The target is a helix-hairpin-helix domain-containing protein from Eubacteriales: MKECVCGLDCSACSQFGAACPGCAALKGRVCWTPALDIDCCSIYRCAKSKGLAHCGFCTELPCDIWRTLRDPAQNEEAFQESLQARIKALYQRTLKESDLLQIPGVGKTIAENLINIGCPTVASLRGKDPEELYAKDCAYKGFQEDRCLLYVFRLAVYFAENETHDPDQLKWWNWKDRT

The starting design is a 70-residue minibinder: GARERLVREVRRRLERLKEIEDDQEIYREIMRILREVKARGIRDEKFLLEIRKAFFRNLGFFHGGKRLNQ

Predicted structure:
Amino acid sequence: MKECVCGLDCSACSQFGAACPGCAALKGRVCWTPALDIDCCSIYRCAKSKGLAHCGFCTELPCDIWRTLRDPAQNEEAFQESLQARIKALYQRTLKESDLLQIPGVGKTIAENLINIGCPTVASLRGKDPEELYAKDCAYKGFQEDRCLLYVFRLAVYFAENETHDPDQLKWWNWKDRT
Amino acid sequence: GARERLVREVRRRLERLKEIEDDQEIYREIMRILREVKARGIRDEKFLLEIRKAFFRNLGFFHGGKRLNQ
């Protein structure tokens, strides 16, 4: 059932399970697609082609598909509110479902930080520059974070890039700057 | 000519959608309109957008029985 890749709450719709069997059952070929001259919901198709449970695990959210697949009669303010609400709903699901909490020093708040800047899983941290992650988080929030967050990001990238870990390197305070 | 008459007739049919209570019947009527417009080879993007907007104003993201955004 929970196969809404786009962040709409199908479970709140009285027709879900009755007149609407859900996007997975329809394989994205929902009734409104002919009105947009498409054969399948492009959000659903993209998420499935990437093997994602939903778009909250995509490193590119919000993407051009999300910005263009919209109710054409909806004004811009209403569209942006809907888009942000859908992203928020997906990121709450990602936080619950993600392996980010396996990283020592990464709790709910830091996992949310990582998700918001496009790193929804341990695997997504491979190859990332911790200084760039820290800068993205500060830019996202609009203020300078505590420098200890950078030390945690250094640990997080190390954790993601190595199958085995030196126990001393799993302590975030060992990633602080040296004098 | 014939194209202009079709456009006027389509606009009349779109305006009359408010008189239809059954969402499935609204859906079928708009699908008929889209088929007729495609069959005539009309590619006027503004006109096509007008029909699409009418769909969404009346049905939203319709999924076979009820609008999701209602």

The site combines the target's helical Trp32, Ala35 and Leu36 with its loop residues Cys31 and Arg70 to Ala73. The binder meets it with Tyr27 on helix 2, a face of helix 3 and the loop that follows. Every structure and outcome here is computed, and none comes from an experiment.

What does Phe55→Arg do on the binder's helix 3?

Prediction: Predicted affinity decreases sharply. Phe55 rests against target Trp32 and Ala35, and with arginine the binder has no reliable placement. A charge probably suits this nonpolar patch poorly.

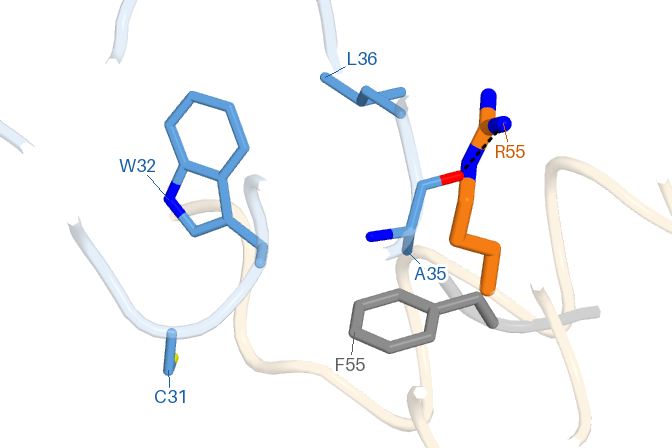
Phe55→Arg, with the old side chain gray, the new one orange, and target Cys31, Trp32, Ala35 and Leu36 blue. Only one of the repeated predictions is pictured each time, with dashes for its possible hydrogen bonds; some don't hold up in repeat predictions, and the text doesn't count them.

How does Asp23→Ser + Phe62→Met fare?

Prediction: The calculation favors it, making it the incumbent, the best design so far. The pose shifts, and loop position 62 trades target Cys31 for Trp32, Arg70 and Asp71, perhaps helped by methionine's flexibility. Binder Phe61 moves from target Arg70 and Asp71 to Gln15 and Cys31, while binder His63 gains a hydrogen bond to target Asp71. Ser23, on helix 2, grazes target Gln15. Neither mutation can be credited alone.

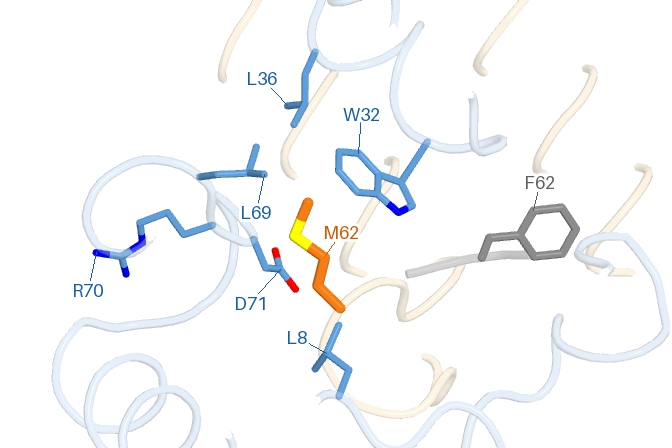
Phe62→Met near target Trp32, Arg70 and Asp71, with the old binder laid onto the new pose.

What about Gln24→Met + Phe55→Ile?

Prediction: This candidate is strongly disfavored. Before the change, Gln24 on helix 2 only brushes target Gln15 and Ala19, while Phe55 sits against target Trp32 and Ala35. Afterwards, no dependable pose emerges.

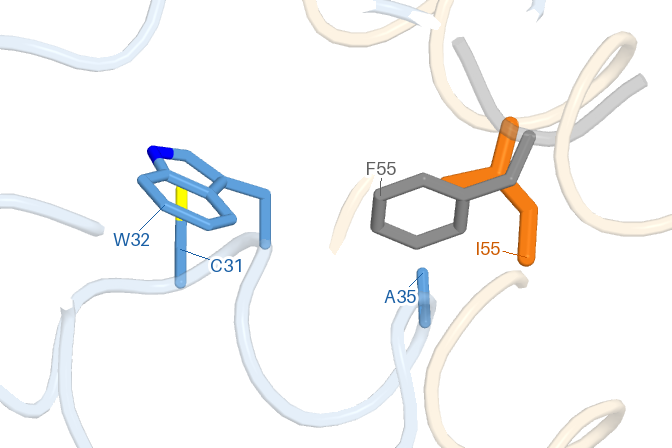
Phe55→Ile beside target Cys31, Trp32 and Ala35.

Does Lys46→Glu matter?

Prediction: Predicted binding is essentially unchanged, and the incumbent stays. Neither side chain at this helix 3 position keeps contact with the target, which may be why the charge reversal is tolerated.

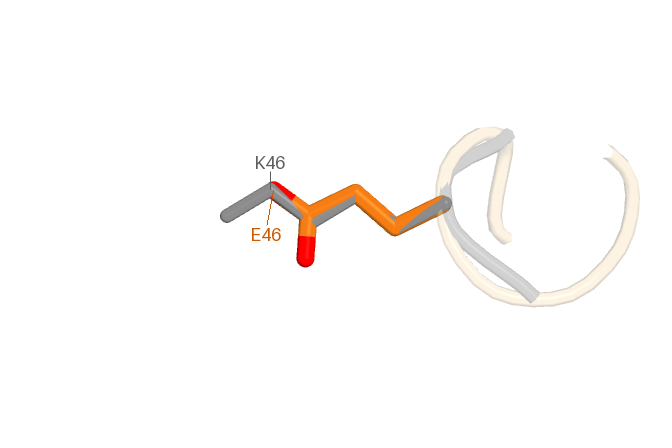
Lys46→Glu, with no target residue close enough to draw.

What happens with Phe55→Ile alone?

Prediction: Predicted affinity falls steeply. This mutation by itself leaves the pose uncertain. Isoleucine is also hydrophobic, so the patch at target Trp32 and Ala35 seems to care about shape, preferring a flat ring to a branched chain.

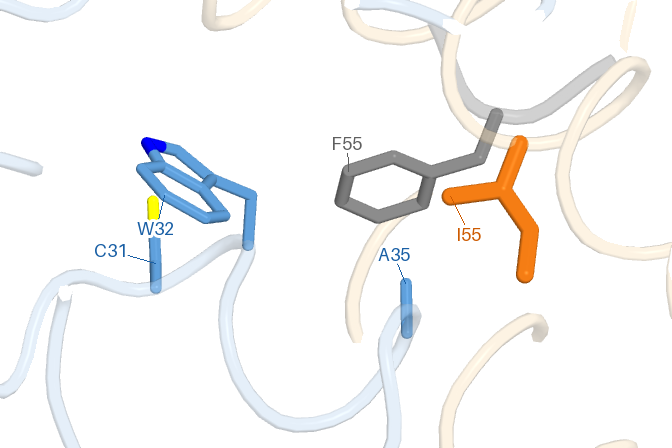
Phe55→Ile with target Cys31, Trp32 and Ala35.

And Phe55→Tyr + Met62→Ile?

Prediction: Predicted binding is greatly reduced. Tyrosine keeps the ring's contacts and adds a hydrogen bond to the backbone of target Cys31. However, Ile62 leaves target Trp32, Arg70 and Asp71 for Cys10, and binder Phe61 returns to its earlier partners. The cost could lie in the rearranged loop, the added hydroxyl or both.

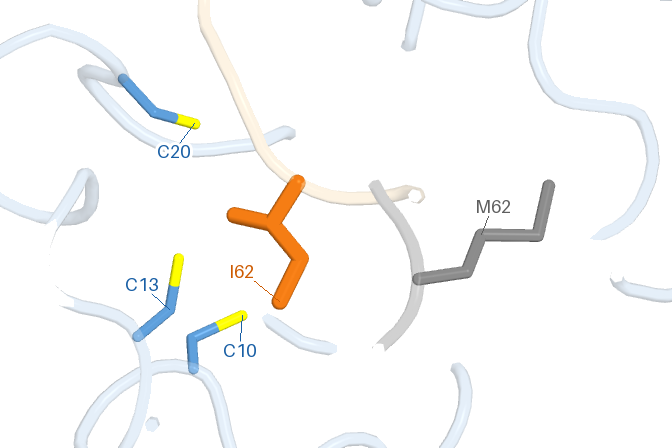
Met62→Ile near target Cys10, Cys13 and Cys20, with the old binder laid onto the new pose.

What comes of Lys38→His + Phe61→Glu + Gly64→Trp?

Prediction: The calculation heavily disfavors it and cannot place the binder with confidence. The mutations replace a helix 2 lysine salt-bridged to target Asp37, a ring lying against target Gln15, Cys31 and Trp32, and a glycine skimming target Ala12 to Ser14. Any of these could matter.

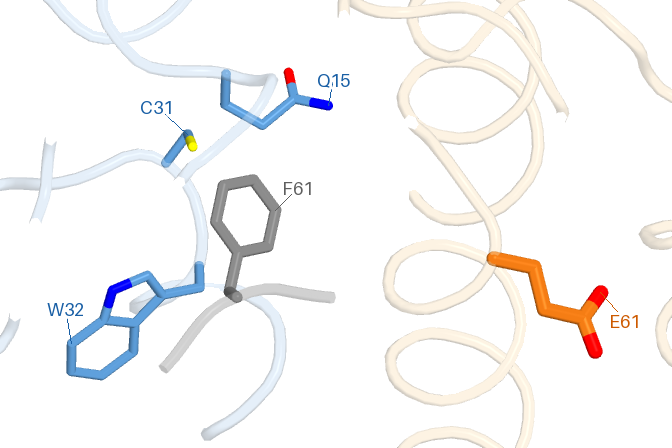
Phe61→Glu near target Gln15, Cys31 and Trp32, with the variant laid onto the earlier pose.

How does Arg3→Glu + Glu9→Ser + Ile30→Phe compare?

Prediction: Predicted affinity increases, and this becomes the incumbent. Positions 3 and 9 on helix 1 and 30 on helix 2 make no lasting target contact before or after, and binder Arg52 loses its packing against target Ala35. The contacts do not explain the gain.

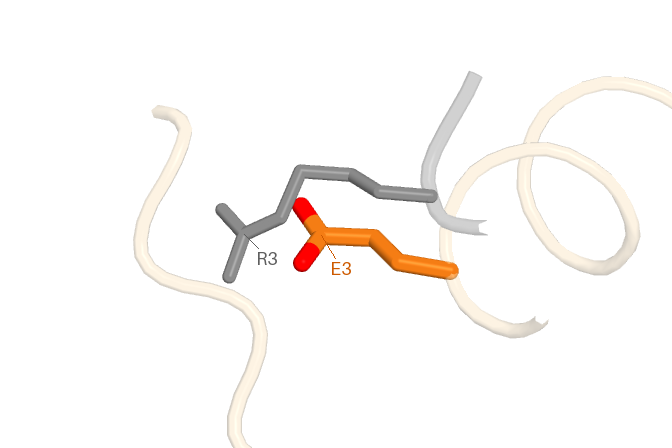
Arg3→Glu, with no target residue within drawing range.

What does Leu34→Phe + Arg57→Ile + Leu59→Ala do?

Prediction: Predicted affinity decreases by a wide margin. On helix 2, position 34 moves from target Ala35 to Asp37. On helix 3, Ile57 settles against target Ala73, while Ala59 loses the backbone hydrogen bond to target Gln15. Binder Tyr27 also loses its hydrogen bond to target Cys31. These losses may outweigh gains such as a salt bridge from binder Arg52 to target Asp37.

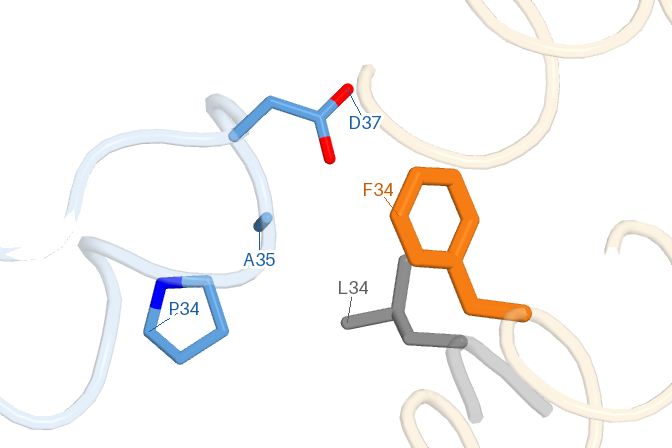
Leu34→Phe beside target Pro34, Ala35 and Asp37.

What about Ser23→Tyr + Gly64→Lys?

Prediction: Predicted binding is reduced. Tyr23 makes fuller contact with target Gln15, but Lys64 only grazes target Ala12 and lacks glycine's backbone hydrogen bond to target Ser14. Glycine may allow a loop shape that larger residues resist.

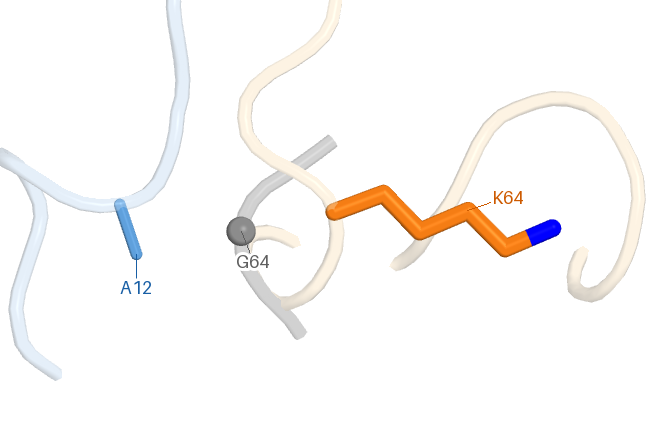
Gly64→Lys near target Ala12, with the old binder laid onto the new pose.

Where does Gln24→Val + Arg57→Met + Leu59→Thr land?

Prediction: It is disfavored by the calculation. Val24 and Met57 nestle against target Ala19 and Ala73 respectively, and Thr59 keeps the backbone bond to target Gln15. Yet binder Lys38 and Gly64 lose their links to target Asp37 and Ser14, which the new contacts apparently cannot repay.

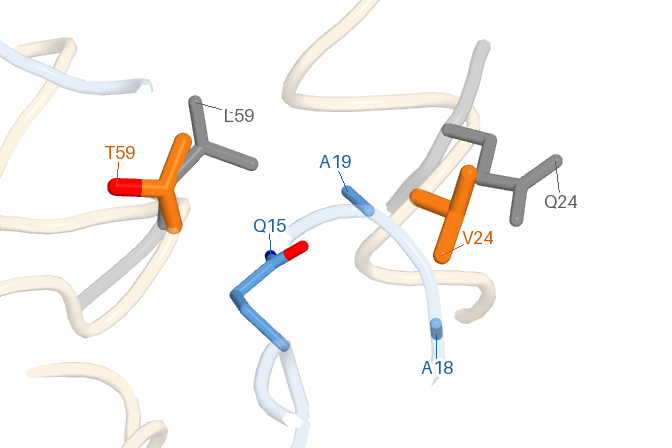
Gln24→Val + Leu59→Thr with target Gln15, Ala18 and Ala19.

How does Met31→Gln + Leu49→Lys fare?

Prediction: Predicted affinity drops far below the incumbent's. Met31 on helix 2 lies against target Pro34, and Leu49 on helix 3 just reaches target Pro72. Both contacts vanish, plausibly because polar side chains are poorer partners for proline rings.

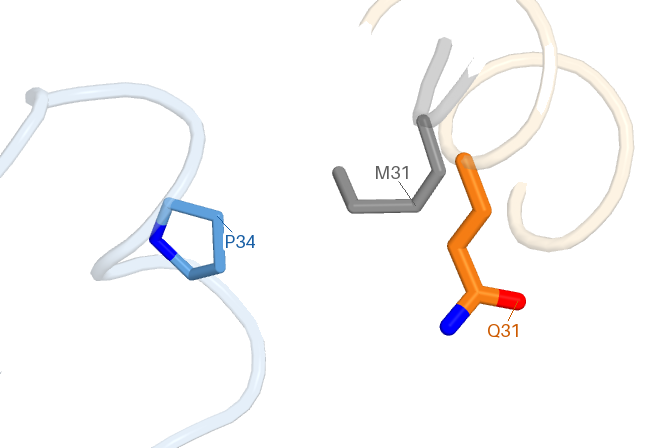
Met31→Gln beside target Pro34.

What follows from Gln24→Leu + Phe55→Gly?

Prediction: Predicted affinity decreases. Neither new residue holds a target contact, though binder Phe30 and Met31 now meet target Ala35. The penalty is milder than for the other Phe55 candidates, so an empty space may be easier to accommodate than a mismatched side chain, although other sequence differences blur the comparison.

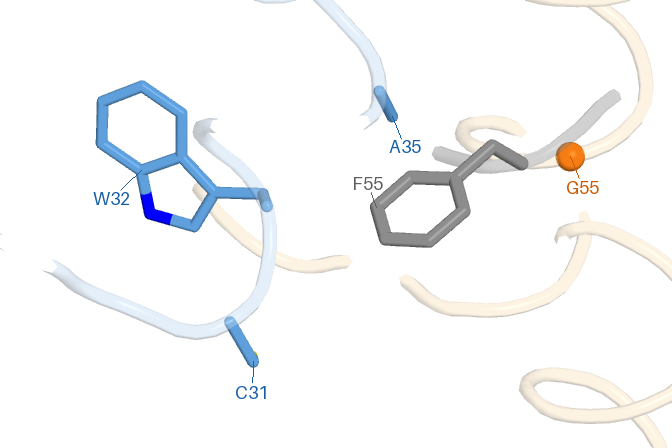
Phe55→Gly near target Cys31, Trp32 and Ala35.

And Leu34→Pro + Gly64→Ser?

Prediction: The pair is strongly disfavored, with no trustworthy pose. Proline may distort helix 2 where Leu34 meets target Ala35, and serine may disturb the loop's backbone bond to target Ser14.

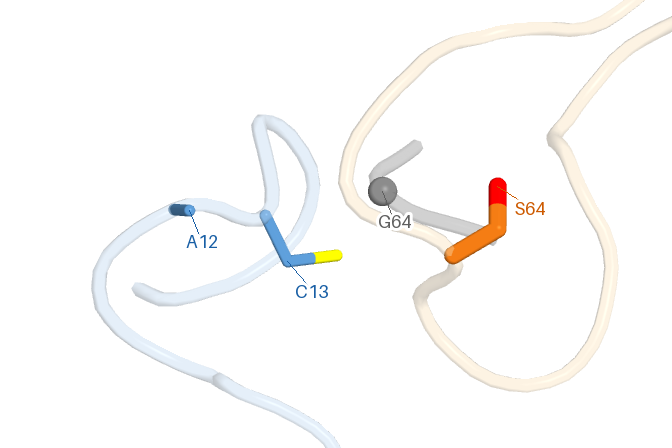
Gly64→Ser near target Ala12 and Cys13, with the variant laid onto the earlier pose.

What does His63→Asn do?

Prediction: Predicted binding is improved, giving a new incumbent. In the binder's loop, histidine presses against target Asp71 and hydrogen-bonds to it, whereas the smaller asparagine only brushes target Asp71 and Gln74. These lighter contacts leave the improvement unexplained.

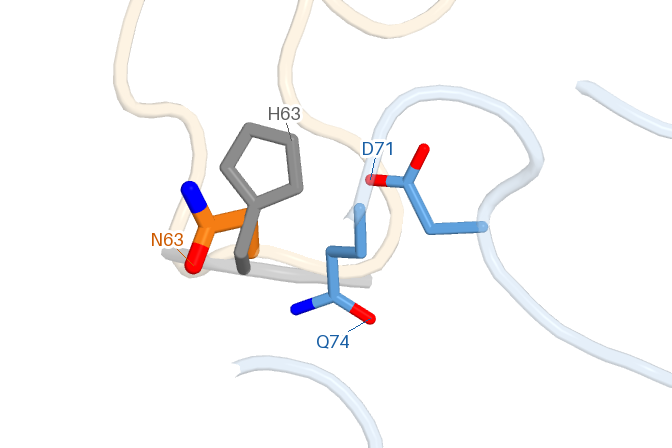
His63→Asn beside target Asp71 and Gln74.

The best design overall carries Arg3→Glu + Glu9→Ser + Asp23→Ser + Ile30→Phe + Phe62→Met + His63→Asn. It is strongly favored over the start and has a confidently modelled interface.

Its sequence is: GAEERLVRSVRRRLERLKEIEDSQEIYREFMRILREVKARGIRDEKFLLEIRKAFFRNLGFMNGGKRLNQ

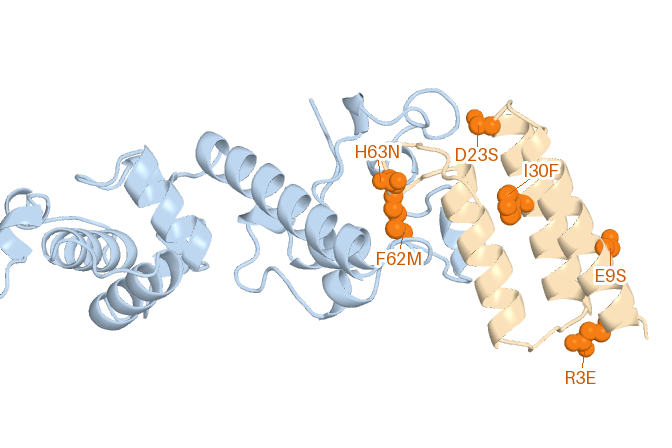
The final complex, with the target pale blue, the binder pale orange and side chains that differ from the start as orange spheres.

The predictions favor a binder that surrounds target Trp32 with nonpolar side chains: phenylalanines at 55, 56 and 61 and a flexible methionine at 62. Nearby, the binder's hydrophobic Met31 and Leu34 cover target Pro34 and Ala35. Polar links complete the interface, with binder Tyr27 and Arg52 hydrogen-bonding to the target backbone, Lys38 pairing with target Asp37, and Leu59, Gly64 and Gly65 making backbone hydrogen bonds to target Gln15 or Ser14. At binder position 63, asparagine is preferred to histidine.

The clearest things to avoid are arginine and isoleucine at binder position 55. Replacing Gly64, making positions 31 or 61 polar, and putting proline in helix 2 also look unfavorable, though that evidence comes only from combined mutations.